Editing a minibinder against a bacterial NERD domain-containing protein

A tyrosine stood out among the leucines and isoleucine of one target helix, offering a binder both an aromatic ring to lie against and a hydroxyl for hydrogen bonding. The target was a bacterial NERD domain-containing protein, and the binder had 77 residues. All structures and outcomes described here were computed, and none was measured in a laboratory.

Target sequence: MESISGENGNLRGYIFELFVSSQICNFYGYGNVRINKEYKINGKHAEADVVLETNDDIYIVECKNVKTLPSMEVSLWMKTRVPIINSYYKSNNPDNKNIHHRLWVTGNIYPKDINRLDKFKCNNKKIDVDYLFGQSLDDFFYQKKQVFNLYRKVISPDYKKGQIPDFDL

Starting binder: MKIKIIFEKISDNEYELTINSKGFKFIFSAKRKNGKIEYYVKLKDPKGKTYSSKIKDFDEFLEFIEAILFILEEMEK

Predicted complex (target, then binder):
């Protein structure tokens, strides 16, 4: 596969968001799925890639299809998007649904950023945040082989080819 | 509402497969250039933004088409 900077990354990133939106109910239950949901509260704005609202739960998923997540993207999610979205639901959650923030990365997260994410979770125990990346995200989708096979098709094959068999898993 | 698929011969050297669903428009192109076939995919999203990519070979071209159709079918549920 030829690497096409910018546009190829944007297209495969968008396809990853569509893939997640199409499959997220298989893992968290039936509900209403929205893509690129905008949140506005107190003059602040945030956008979530995929949002699933079930009867009791709202899952807000940030989807990153990259080889290695830049530290700035971890900061944006952790320090900006999660707080804004969480604040929105403090005022806009009449059914008192449980709010779950998830960061799903196809590639790697730097060890120092894993430490930052774990510290953020520990320091904010009333906010349910979690993350999956690389092998742990692969394992999550592999629970359903058809889902995993499609996941492989929406990720750039070049950076994954030597780590996981191409098919027949 | 359903997935709409249109297959067109654009010229002797170019074929297009268009897949429309839920405001997403995917255009898969096969173009013959200099004795070689090049494969492309374009996406126009519901907001009108466009994205494109060149696909390496026919096997990956078919895999993308299959994956997109499955994703769009699942989104219809």
């Amino acid at each position: 596969m030829e690497s096409i900077s910018g546009e190829n990354g944007n297209l495969r990133g968008y396809i990853f968001e569509l893939f997640v939106s199409s499959q997220i109910c298989n893992f968290y239950g039936y509900g209403n799925v929205r893509i690129n949901k905008e949140y506005k509260i107190n003059g602040k704005h945030a956008e979530a890639d995929v949002v699933l609202e079930t009867n009791d739960d709202i899952y807000i998923v940030e989807c990153k299809n990259v080889k290695t997540l830049p530290s700035m993207e971890v900061s944006l999610w952790m320090k900006t998007r999660v707080p804004i979205i969480n604040s929105y639901y403090k005022s806009n959650n009449p059914d008192n649904k449980n709010i779950h923030h998830r960061l799903w990365v196809t590639g790697n997260i730097y060890p120092k950023d894993i430490n930052r994410l774990d510290k953020f979770k520990c320091n904010n125990k009333k906010i349910d945040v979690d993350y999956l990346f690389g092998q742990s995200l692969d394992d999550f989708f592999y629970q359903k082989k058809q889902v995993f096979n499609l996941y492989r098709k929406v990720i750039s094959p070049d950076y994954k080819k030597g780590q996981i068999p191409d098919f027949d898993l | 509402m359903k997935i709409k698929i249109i297959f067109e011969k654009i010229s002797d050297n170019e074929y297009e497969l268009t897949i429309n669903s839920k405001g997403f428009k995917f255009i898969f192109s096969a173009k013959r250039k200099n004795g070689k076939i090049e494969y492309y995919v374009k996406l126009k999203d519901p907001k009108g933004k466009t994205y494109s990519s060149k696909i390496k070979d026919f096997d990956e071209f078919l895999e993308f088409i299959e994956a997109i159709l499955f994703i769009l079918e699942e989104m219809e549920k």

That tyrosine was target Y14. The binder's strands covered it and nearby L11, while the binder's helix lay across target I15, L18 and F19. Each candidate was made from, and compared with, the best design so far, called the baseline. All edits were to the binder.

The first candidate carried D45->A/E60->K. D45, on a strand, hydrogen-bonded to target Y14, while helical E60 had no lasting contact. The pair was predicted to weaken binding. A45 still touched Y14 but could not form the bond, and K60 found no steady partner. Either the lost bond or the reversed charge could have been responsible.

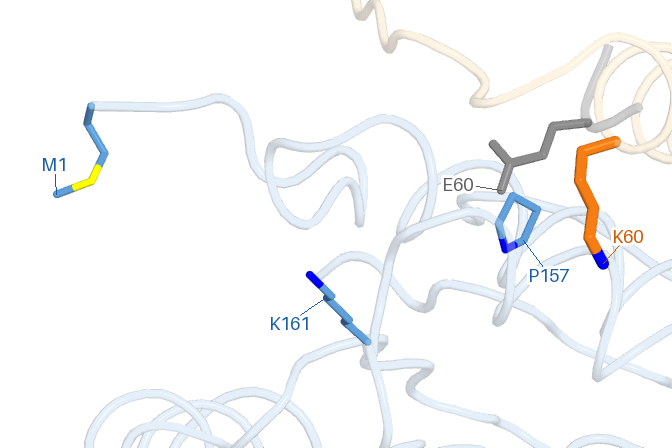
E60->K near target M1, P157 and K161, with the old side chain gray, the new one orange and target residues blue. Throughout, dashed lines are the polar contacts of just the one model drawn; only those that persist from model to model count as bonds in the text.

I71->Y replaced a helix residue that rested against target L18 and F19. Predicted binding weakened greatly, and the binder could no longer be placed reliably. Tyrosine was probably too bulky for this hydrophobic spot, or its hydroxyl too polar.

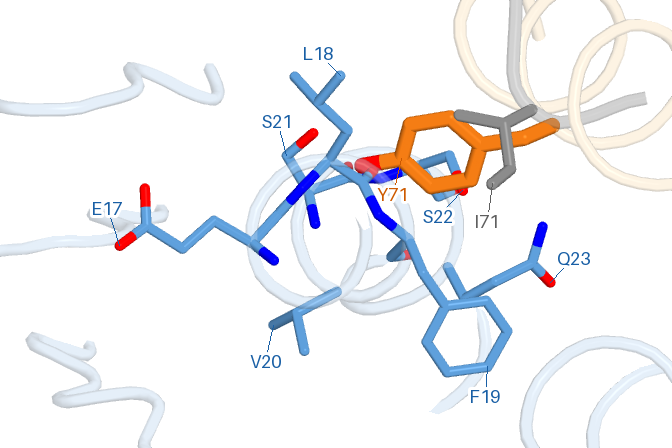
I71->Y laid onto the baseline's pose, beside target L18, F19 and S22.

D45->A/I71->D altered both the partner of target Y14 and the contact with L18 and F19. This too was predicted to weaken binding severely, leaving no trustworthy pose. Burying a carboxylate among nonpolar groups is costly, which made D71 the likelier cause, although it was not tried alone.

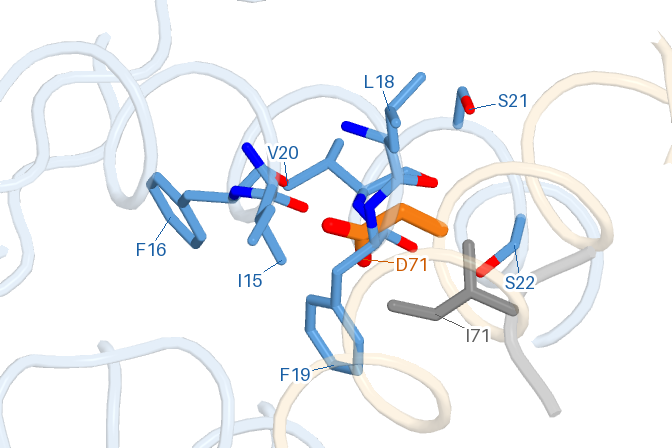
I71->D laid onto the baseline's pose, among target I15, L18 and F19.

F64->M changed a helix residue lying against target R12 and I15. The edit was predicted to strengthen binding, and the candidate became the baseline. M64 kept the I15 contact, and binder I71 now also reached target L150, though contacts with N10, S22 and Q146 faded. Flexible methionine may have let the helix settle better than a rigid ring did.

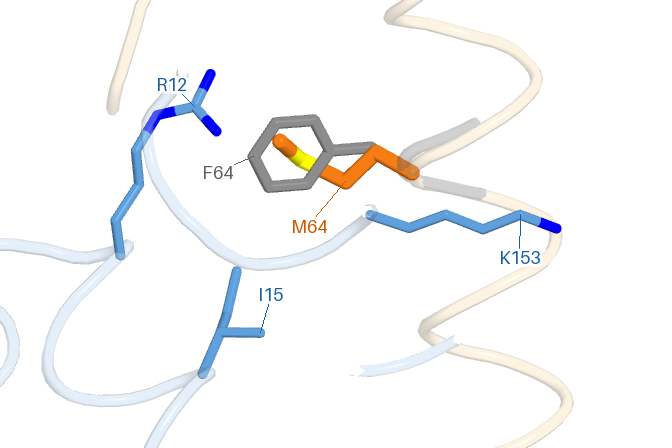
F64->M with target R12, I15 and K153.

In L43->V/P46->V, the strand leucine had touched target L11 and Y14, and the loop proline had only grazed Y14. Weaker binding was predicted. V43 no longer reached L11, V46 had no steady contact, and the binder shifted, losing the D45 hydrogen bond despite gaining a salt bridge from its K47 to target E47. Shortening the leucine or removing the loop's rigid proline might each explain the shift.

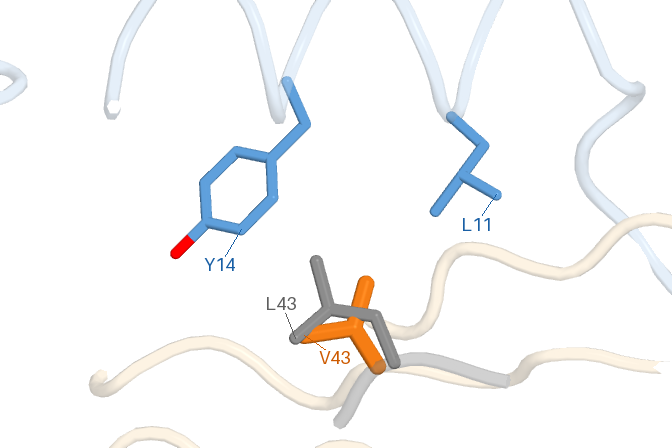
L43->V with target L11 and Y14.

T50->I/A67->G paired a strand position lacking steady contacts with a helix alanine that touched target K153. Predicted binding was essentially unchanged, so the baseline stayed. I50 engaged nothing consistently, and G67 merely brushed L150, K153 and V154. The alanine's methyl group apparently contributed little.

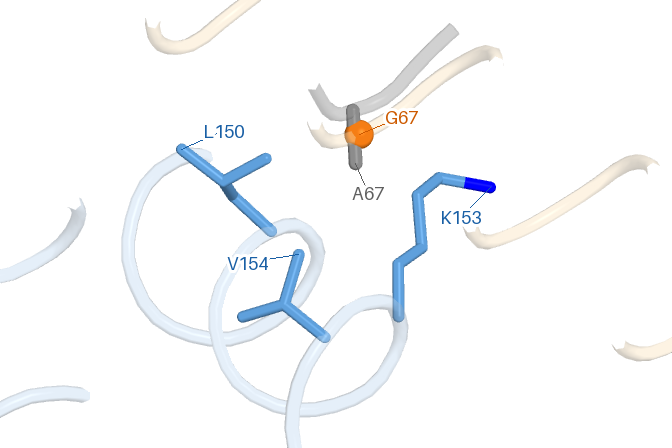
A67->G facing target L150, K153 and V154.

A67->D put a negative charge at the same position against target K153. It was predicted to weaken binding sharply. D67 did form a salt bridge with K153, but it also pressed against L150, which binder I71 ceased to touch. The ion pair probably could not repay the cost of crowding a charge into a partly hydrophobic space.

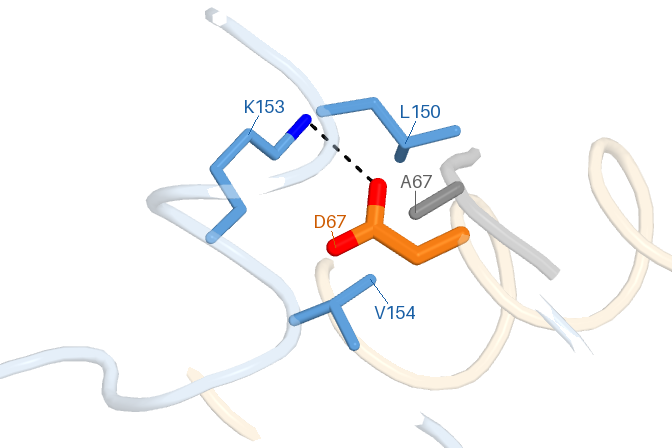
A67->D with target L150, K153 and V154.

F24->R/I68->V changed a strand residue touching target Y14 and L18, and a helix residue touching I15. Together the edits were predicted to strengthen binding, and both entered the baseline. R24 kept both contacts and hydrogen-bonded to Y14, while D45 lost its own bond to that residue. V68 still met I15. Arginine's long stem and polar tip plausibly suited the tyrosine's mixed character, but neither edit could be credited separately.

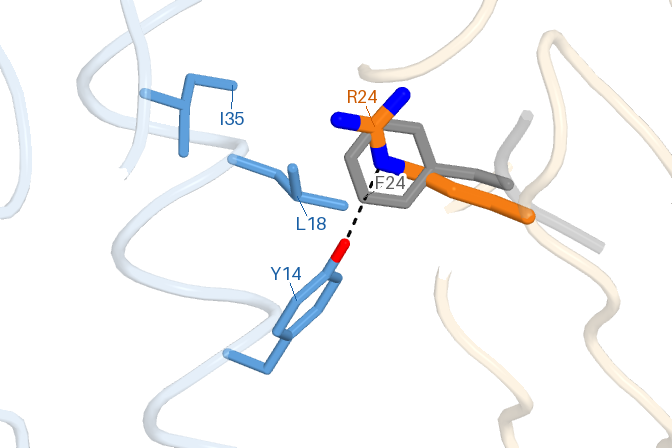
F24->R with target Y14, L18 and I35.

Next came Y51->S/E74->K. The strand tyrosine covered target N10, L11 and Y14 in this baseline, whereas the helix glutamate only skimmed S22 and Q23. A large weakening was predicted, with no dependable pose. Losing the broad ring seemed the likelier cause, though the charge reversal could have contributed.

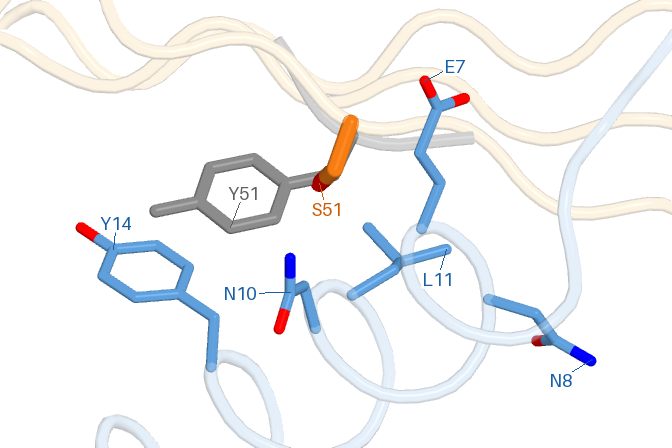
Y51->S near target N10, L11 and Y14.

K54->I/M64->Y replaced a strand lysine without regular contacts and the methionine, which by then touched target R12 as well as I15. The combination was predicted to weaken binding. I54 reached target I4, and Y64 added a hydrogen bond to R12 and a contact with V154, but the binder moved. As with the original phenylalanine, a ring at 64 may have fitted less comfortably than methionine.

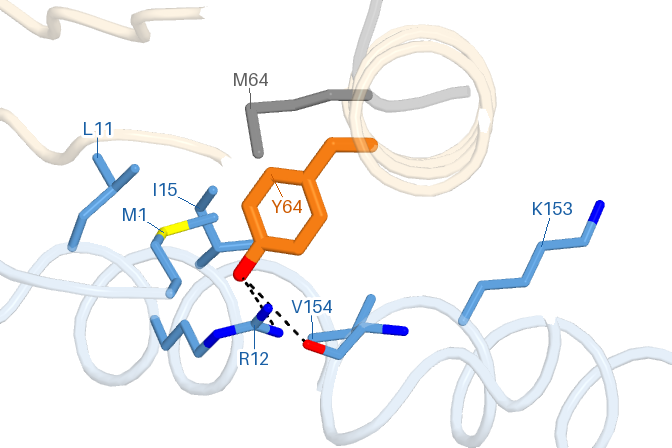
M64->Y with target R12, I15 and V154.

E63->D/A67->I shortened a helix glutamate that formed a salt bridge with target K160, and enlarged the alanine beside K153. Binding was again predicted to weaken. D63 had no stable partner. I67 touched K153 and V154, but binder F26 lost target I15, and I71 lost L150. The larger side chain may have propped the surfaces apart.

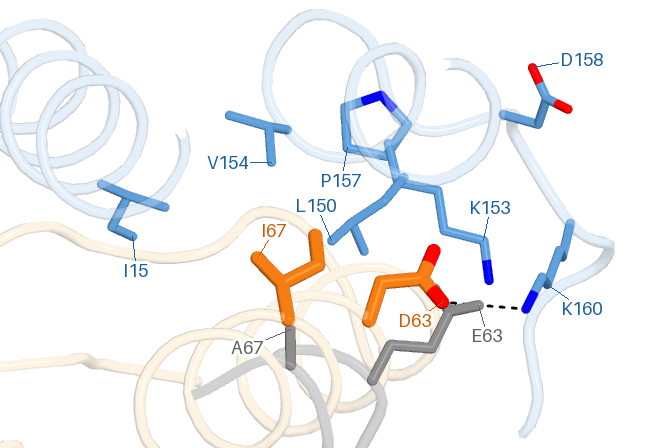
E63->D/A67->I with target K153, V154 and K160.

D45->G/A67->M altered the binder's contacts with target Y14 and K153, respectively. The predicted result was much weaker binding. G45 hardly met Y14. M67 reached I15, K153 and V154, while binder M64 lost I15 and S53 lost L11. Crowding at 67 again fitted the evidence, although glycine could also have loosened the strand.

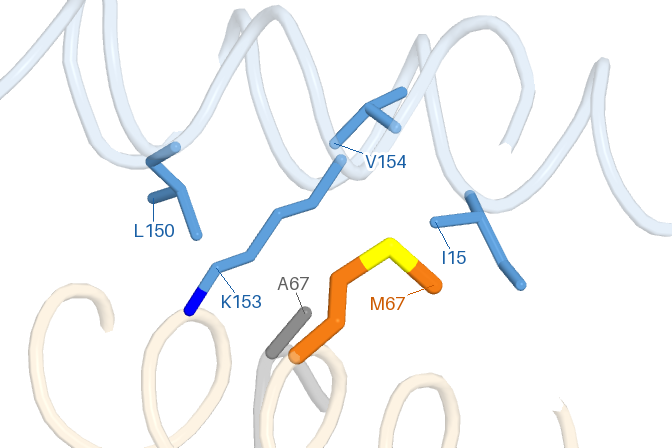
A67->M among target I15, K153 and V154.

L43->F/I71->Y placed rings where leucine had touched target L11 and Y14, and isoleucine had touched L18, F19 and L150. It was predicted to weaken binding drastically, and no reliable pose emerged. Y71 alone had done likewise in an earlier baseline, so little could be learned about F43.

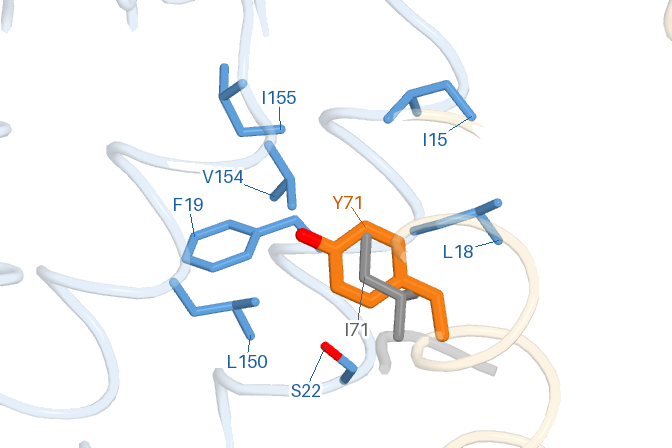
I71->Y with target L18, F19 and L150.

V68->A trimmed the helix residue resting on target I15. Predicted binding became far weaker, and the binder's placement was uncertain. Since both isoleucine and valine had served here, alanine was probably too small to fill the space against I15.

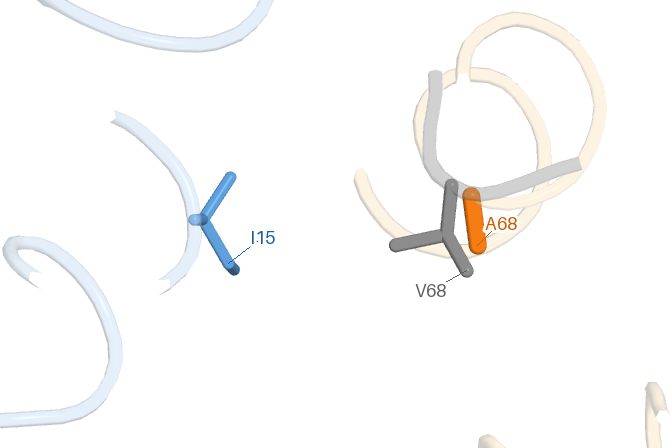
V68->A opposite target I15.

E63->D/M75->L changed the salt-bridge partner of target K160 and a helix methionine touching L18 and S22. The pair was predicted to strengthen binding and was kept. D63 lay against K153, while L75 retained both contacts and added S21. Branched leucine may have fitted this edge more snugly, though its effect was not isolated. The presence of D63 here also suggested that I67 had been the trouble in their earlier pairing.

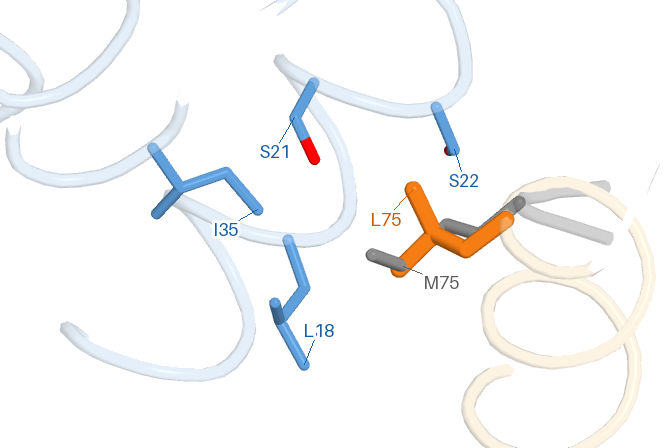
M75->L with target L18, S21 and S22.

That baseline was the best design overall, carrying F24->R/E63->D/F64->M/I68->V/M75->L. It was predicted to bind far more strongly than the start, through a confidently modelled interface.

Final binder: MKIKIIFEKISDNEYELTINSKGRKFIFSAKRKNGKIEYYVKLKDPKGKTYSSKIKDFDEFLDMIEAVLFILEELEK

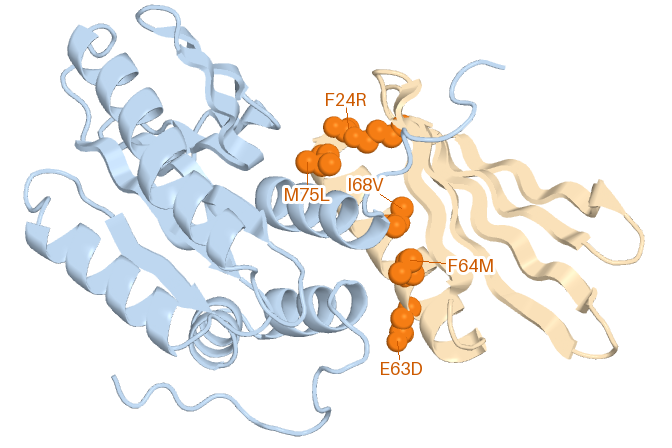
The final complex, with the target pale blue, the binder pale orange and side chains that differ from the start as orange spheres.

The predictions favored closely sized hydrophobic side chains along the binder's helix: methionine at 64 and valine or isoleucine at 68 against target I15, isoleucine at 71 against L18, F19 and L150, and leucine at 75 beside L18. On the strands, the favored design covered target L11 and Y14 with L43 and Y51, and offered Y14 a hydrogen bond from R24. Its salt bridges ran from binder E60 to target R12 and from binder E66 to target K153.

Position 67 was best left small and uncharged. The predictions disfavored alanine at 68, tyrosine at 71 and, less certainly, a charge at 71 or smaller residues at 43 and 51. A new salt bridge or hydrogen bond did not improve predicted binding when it came with a shifted pose or disturbed hydrophobic packing.